Shaping a minibinder against Bacillus shikimate kinase

Let us begin with an aspartate, a negative charge that shares a site with a run of glycines and a cluster of greasy side chains. It belongs to our target, shikimate kinase from Bacillus. All the structures and binding effects we discuss are computed, and none was measured in an experiment.

Here is the target: MKSIYITGYMGVGKTTIGKALSKELHMEVVDTDQKIEEQKEKAIRYIFAEEGEMAFREYESEMLRSLPVQNVIMTTGGGIIEREENRKWMKENGTVVYLYCDPHVIAERLREDTTRPLFQKKDIDAFITKFESRRAYYEEADIHIDTTNKSVKQIMNELKQKINE

And here is the starting binder, three helices in 69 residues: MELSKEDLEKVLHTFLQKMIAYGPEKINLKKIKELLREALIANGYSEYADEYVEKYLEEAMESKAFYLR

Structure prediction before any mutation:
């Protein structure tokens, strides 16, 4: 089975959906950001601070190409779609799934989550602006799932149907 | 010498806005420290700004990473 790339904005629930899909399809799930941190022996915040965004995007592209093109589900970082070469590679070598959630709903989730950076109401505009700058790239995906106000079970039913089509 | 949760939130918000205005892709560690220091001063913490920069550097770095990822 071709590998599956799960894309979407931060906080949309890619990890949860990736794990659920892994159980349904009996496929291994890996997270590209986690793999980068393991390979570099360095947390992403230090990569951004010490080496910069461009270095991280290079590591992201390299990691993406190093992973199997069959029998793996990959949960990807929110910015992986910013580089055209990554978008083309994923579409050519697997099935790209875009998990959409209304970014206002995501922002409310993040404000309630005490394990995330603090997120004031006045920060929401910057969050939305970043989402909109990426939206067209996410929408290049093969499969689109609107997750807004849906349970994991509902999302999985839609996703399984679309993968089999 | 610790900021309250509310005061840290205000500082990190100011830092985020300064980072966005500067161009977050241009920011290295030295610039993160400079912008965090400016955010602290803007929120009334000029007297101990350098000490606060070192104490809250990881929060600023995480805020940048969160915004960019």
């Amino acid at each position: 089975m071709k590998s599956i790339y799960i894309t979407g904005y931060m906080g949309v629930g890619k990890t949860t959906i990736g794990k659920a899909l892994s159980k349904e399809l009996h496929m291994e799930v890996v997270d590209t950001d986690q793999k980068i941190e393991e390979q570099k022996e360095k947390a992403i915040r230090y990569i951004f601070a010490e080496e910069g965004e461009m270095a991280f995007r290079e590591y992201e592209s390299e990691m993406l190409r190093s992973l199997p093109v069959q029998n793996v589900i990959m949960t990807t970082g929110g910015g992986i779609i910013e580089r055209e070469e990554n978008r083309k590679w994923m579409k050519e070598n697997g099935t790209v799934v875009y998990l959409y959630c209304d970014p206002h709903v995501i922002a409310e989730r993040l404000r309630e989550d005490t394990t995330r950076p603090l997120f004031q109401k006045k920060d929401i505009d910057a969050f939305i602006t970043k989402f909109e700058s990426r939206r067209a790239y996410y929408e290049e995906a093969d499969i689109h799932i609107d997750t807004t106000n849906k349970s994991v079970k509902q999302i999985m039913n839609e996703l399984k149907q679309k993968i089999n089509e | 010498m610790e900021l309250s949760k509310e005061d840290l939130e205000k500082v990190l918000h100011t830092f985020l806005q300064k980072m966005i205005a500067y161009g977050p892709e241009k920011i290295n560690l030295k610039k993160i420290k400079e912008l965090l220091r400016e955010a602290l001063i803007a929120n009334g913490y000029s007297e101990y700004a350098d000490e606060y920069v070192e104490k809250y550097l990881e929060e600023a770095m995480e805020s940048k990473a969160f915004y960019l990822r």

That aspartate is the target's D33. The binder's terminal R69 forms a salt bridge with it, and backbone hydrogen bonds with target G78 and G79. The binder's third helix lies against target R45, Y46, F48 and A49, its second helix also meets A49, and its first runs along the target from L118 to D123. Every change we follow is made in the binder, on the best design so far, which I call the parent sequence.

We start with I20L in the first helix and E25Q in the following loop. This variant ranks far worse. The original residues only graze target A126 and E53, respectively, and the variant cannot be placed reliably, so the contacts leave the drop unexplained.

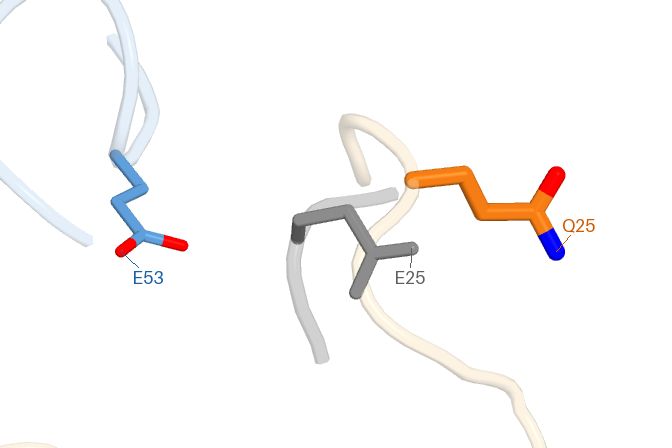
E25Q near target E53, overlaid on the parent's pose, with the old side chain gray, the new one orange and the target blue. Throughout, dashed lines are the polar contacts of just the one model drawn; the text counts only contacts that most of the models share.

Next comes L29A, in the second helix, and computed binding goes down. The leucine rests against target A49 and shares a backbone hydrogen bond with it. Alanine could keep that bond, so lost bulk may matter in this parent sequence, but the variant's pose is too uncertain to tell.

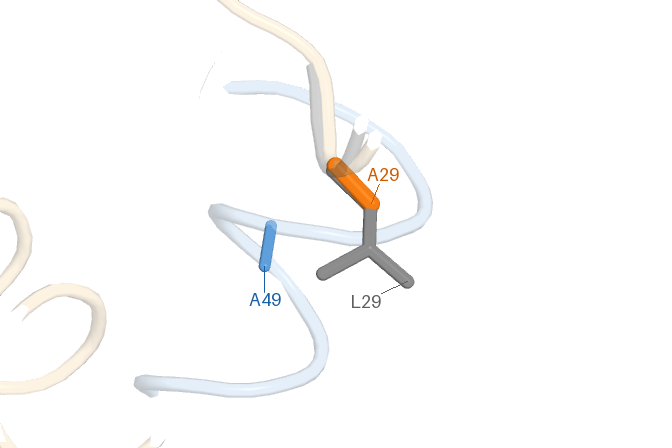
L29A beside target A49.

Now take E9R in the first helix with M61K and F66D in the third. Predicted affinity is far lower. Binder E9 lay against target L118 and Q120, M61 against target R45, Y46 and A49, and F66 against target M10, L110, P117 and F119. No dependable pose emerges. Putting charges into nonpolar contacts is a plausible cause, though we cannot blame any one change.

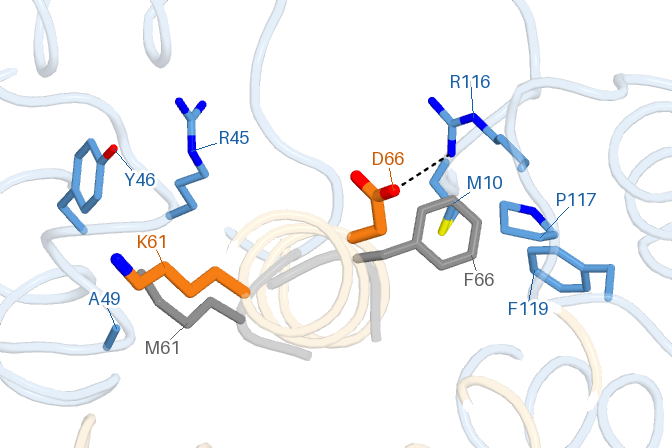
F66D and M61K with target M10, R45, Y46, A49, R116, P117 and F119.

The next variant pairs H13S in the first helix with Y67F in the third, and it is far superior by the score. The histidine leaned on target K122 and D123. Serine keeps its hydrogen bond to D123 and now touches target Q120. Tyrosine only brushed target A126 and K130, whereas phenylalanine, lacking the hydroxyl, settles against them. Binder Q17 also gains contact with target K122, while binder K64 and R69 give up some contact. A closer fit at either position could explain the gain, and both changes enter the parent sequence.

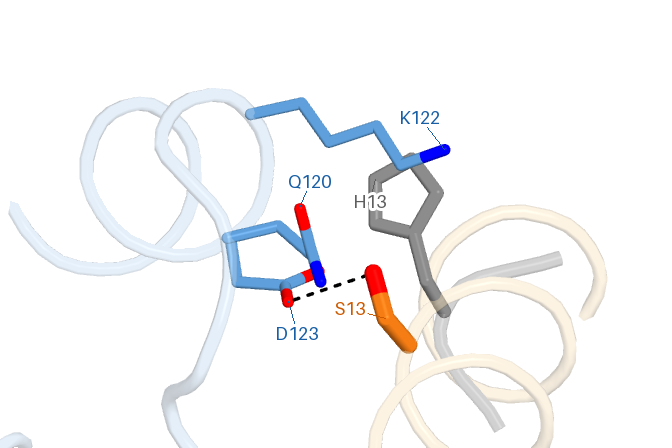
H13S with target Q120, K122 and D123.

On that background, E9D and I20R, both in the first helix, underperform badly in silico. Position 9 shifts from target F119 to L118, and the new arginine meets target A126 and forms a salt bridge with target D123. However, binder L16 and Q17 lose their contacts with D123, and binder F66 leaves target P117. The new interactions may come at the expense of better ones.

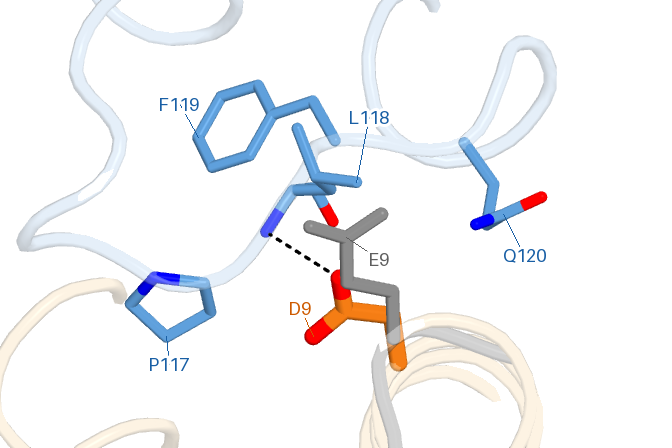
E9D with target P117, L118, F119 and Q120.

What about E62D, in the third helix? It ranks worse. Glutamate hardly reaches target R45 in this parent sequence, yet the shorter aspartate makes a salt bridge to it, and the backbone of binder R69 gains a hydrogen bond to target R134. These added contacts do not explain the result.

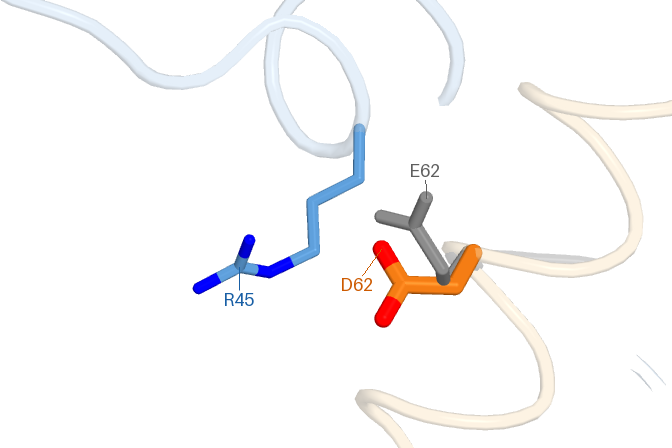
E62D beside target R45.

With L16V, in the first helix, predicted affinity is lower. Leucine lay against target D123, and valine meets target L118 instead. Valine is shorter and less suited to a helix, and either property could be responsible.

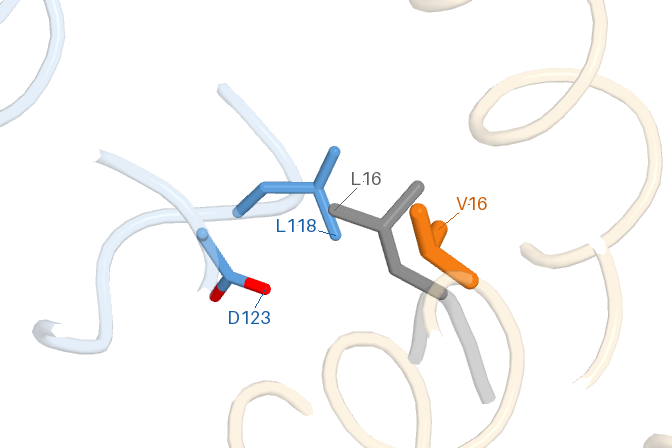
L16V with target L118 and D123.

Combine S13K with L68F, at the end of the third helix, and computed binding goes down sharply. Serine hydrogen-bonded to target D123, while leucine sat against target F48 with its backbone bonded to target R57 and R134. Both replacements are larger, so crowding is possible, but we have no trustworthy pose to check.

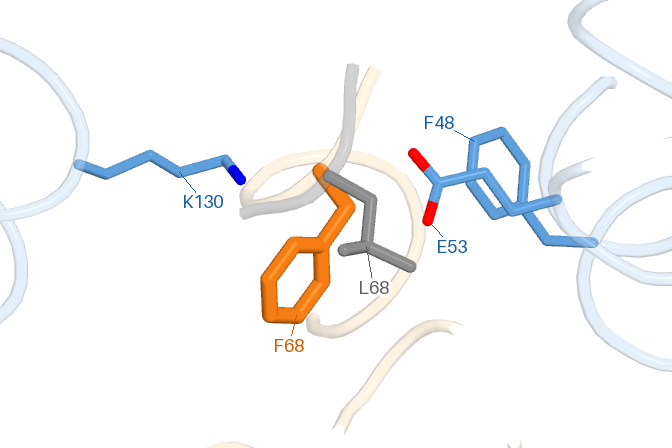
L68F with target F48, E53 and K130.

We return to position 16 with L16S, which is far inferior by the score. Where leucine pressed on target D123, serine only skims it and target L118. Binder F66 also loses target P117, although binder I20 and K64 gain contacts. Taken with valine, this suggests that the position needs nonpolar bulk.

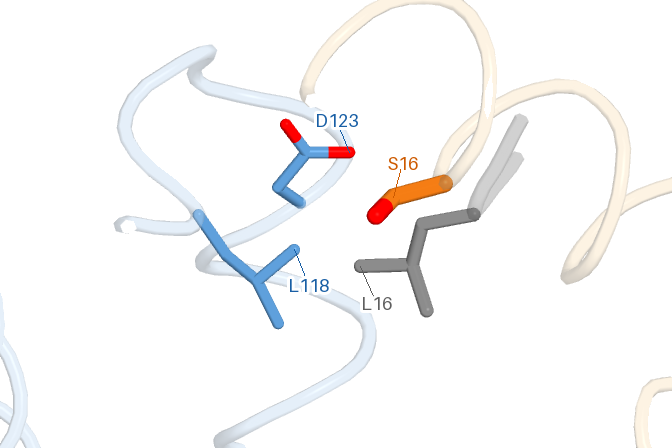
L16S with target L118 and D123.

Now consider N28F in the loop before the second helix, E58L in the third helix, and R69Y. The variant ranks far worse, with no reliable placement. Asparagine scarcely met target A49, but binder E58 had a salt bridge to target R45 and a hydrogen bond to target Y46, and binder R69 paired with target D33. Losing those charge pairs is a likely contributor.

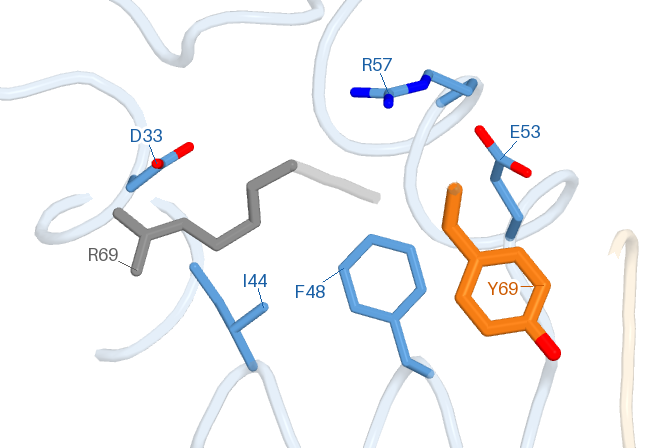
R69Y overlaid on the parent's pose, with target D33, I44, F48, E53 and R57.

M61T, on its own, gives much lower predicted affinity. Methionine stretches across target R45, Y46 and A49, while threonine reaches only R45. Because the change is isolated, we can reasonably infer that this patch favors a long, flexible, nonpolar side chain.

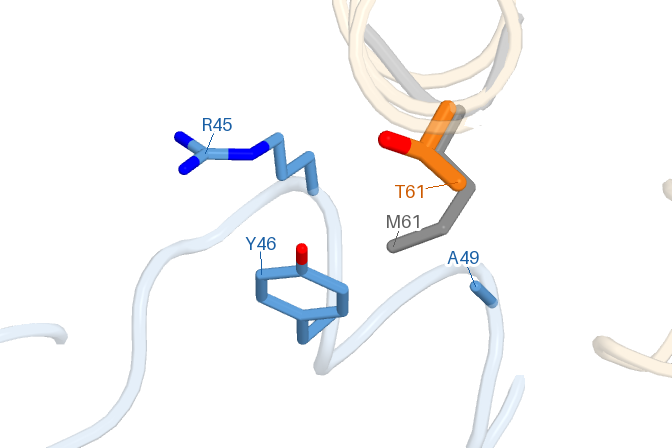
M61T with target R45, Y46 and A49.

Together, E58F, E62K and R69H underperform in silico by a wide margin. Phenylalanine and lysine both touch target R45, but position 58 loses its salt bridge there and its hydrogen bond to target Y46. Histidine offers target D33 a hydrogen bond in place of a salt bridge, and keeps the backbone bond to target G79 but not G78. Poorer charge matching probably outweighs the new packing.

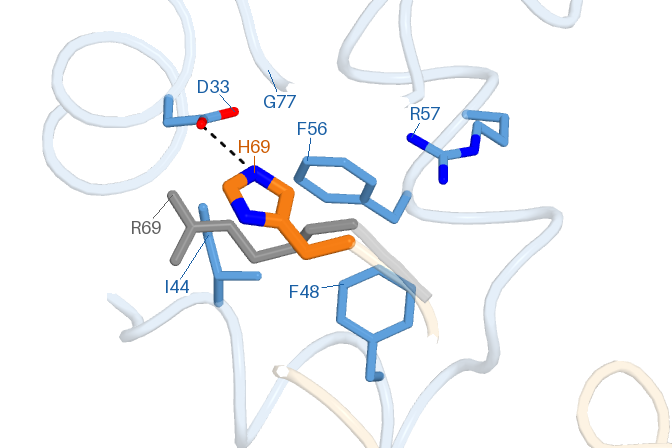
R69H with target D33, I44, F48, F56, R57 and G77.

When M61A accompanies L68F, computed binding goes down steeply, and the pose is unresolved. Alanine lacks methionine's reach over target R45, Y46 and A49, which echoes the threonine result. The larger ring near target F48 may contribute too, but we have not seen it alone.

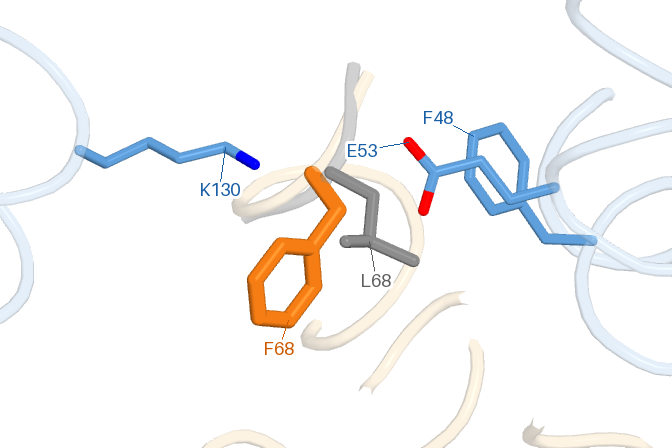
L68F beside target F48, E53 and K130.

S13T with M61D also ranks far worse. Threonine adds a methyl group where serine met target Q120 and D123, and aspartate puts a short, charged group where methionine lay. Without a credible pose, we can only infer that an acid near target R45 may be a poor substitute for that packing.

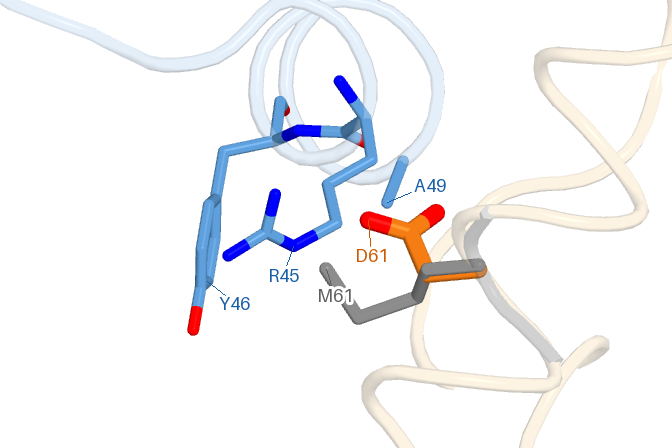
M61D overlaid on the parent's pose, with target R45, Y46 and A49.

Back in the first helix we have L16F, and predicted affinity is higher. Leucine's contact was with target D123, whereas the ring spans target L118, D123 and A126. Binder S13 gains a hydrogen bond to target Q120, and binder I20 and K64 settle against target A126 and F48, respectively. This fits the preference for bulk suggested by valine and serine. F16 joins the parent sequence.

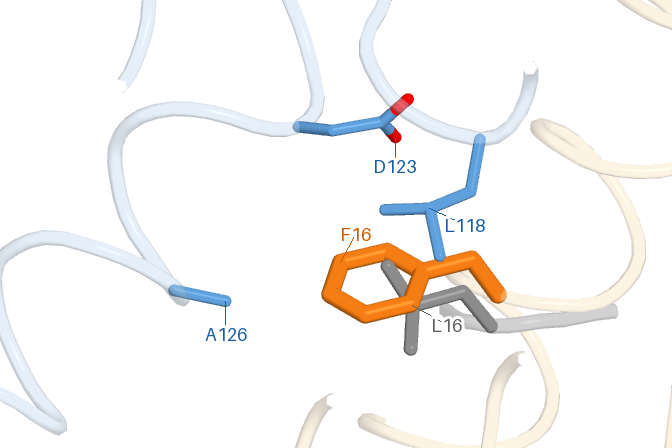
L16F with target L118, D123 and A126.

Next are E58D, S63V and F66Q, all in the third helix. Computed binding is essentially unchanged. Aspartate preserves the bonds to target R45 and Y46, and valine makes fuller contact with target L118 than serine did. Glutamine gives up the ring's packing against target M10, L110 and R116, merely brushing M10. Gains and losses may cancel, or each may be small. The parent sequence stays.

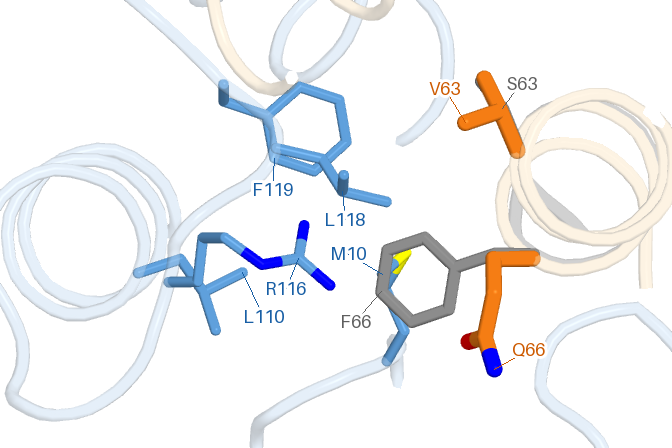
F66Q and S63V with target M10, L110, R116, L118 and F119.

L29A now reappears alongside S63V, and the variant ranks about level. Alanine retains both the backbone bond and the packing with target A49, valine again meets target L118, and binder F66 picks up target F119. The earlier cost of L29A therefore seems to depend on context. Neither change is kept.

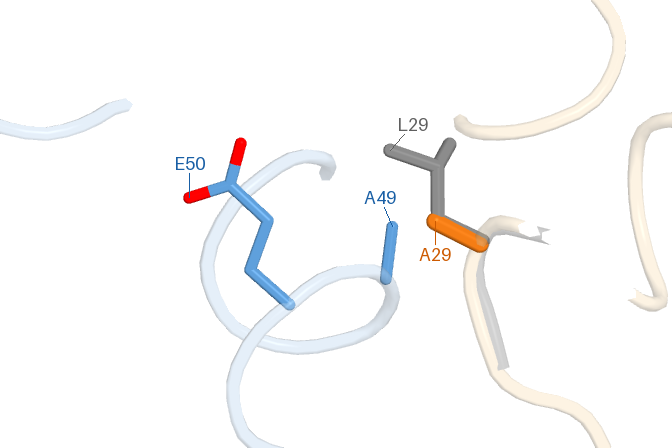
L29A with target A49 and E50.

Then we have E9Q, K64Q and F66Q, which together outperform the parent sequence in silico. Position 9 stays in only faint contact near target Q120. Position 64, in the third helix, loses its packing on target F48 and its hydrogen bond to that backbone. Position 66 loosens its hold on target M10, L110 and R116. Binder E62 gains a salt bridge to target R45, but a similar bridge did not help E62D, so the contacts offer no clear explanation. All three changes are kept.

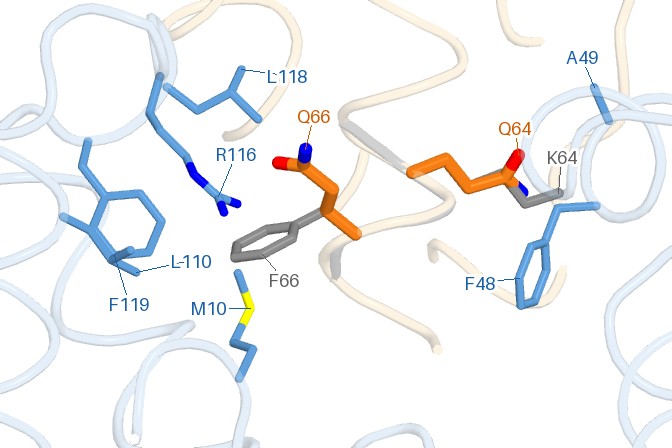
F66Q and K64Q with target M10, F48, A49, L110, R116, L118 and F119.

That variant is our best overall. It carries E9Q, H13S, L16F, K64Q, F66Q and Y67F, ranks far better than the start, and has a confidently predicted interface.

Its sequence is: MELSKEDLQKVLSTFFQKMIAYGPEKINLKKIKELLREALIANGYSEYADEYVEKYLEEAMESQAQFLR

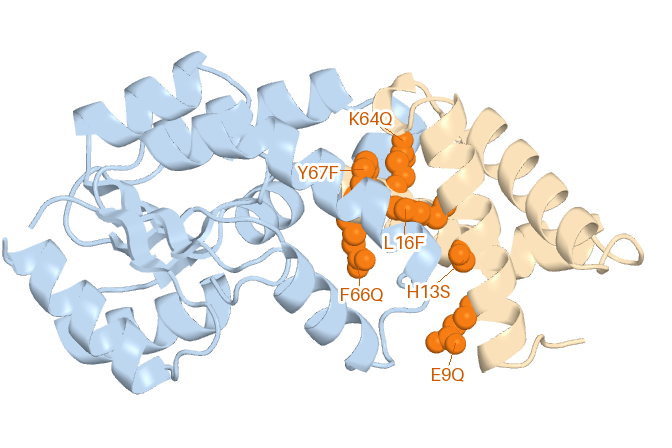
The final complex, with the target pale blue, the binder pale orange and side chains that differ from the start as orange spheres.

So what does this target want? The predictions favor matched charges: binder R69 at target D33, with its backbone against the glycines, and an acid at binder position 58 for target R45 and Y46. They favor methionine at 61, lying across target R45, Y46 and A49, and a large nonpolar ring at 16, against target D123 and A126. The evidence for those two positions is the most direct, since each was changed alone.

They also favor, as a pair, a small hydrogen-bonding serine at binder position 13 for target D123 and phenylalanine at 67 for target A126 and K130. Leucine at 68, beside target F48, and glutamate at 62 are best retained, while 9, 64 and 66 accept glutamine together. The changes to avoid, by these predictions, are shrinking 16 or 61, stripping the charges from 58 and 69, and adding a salt bridge at the expense of neighboring contacts.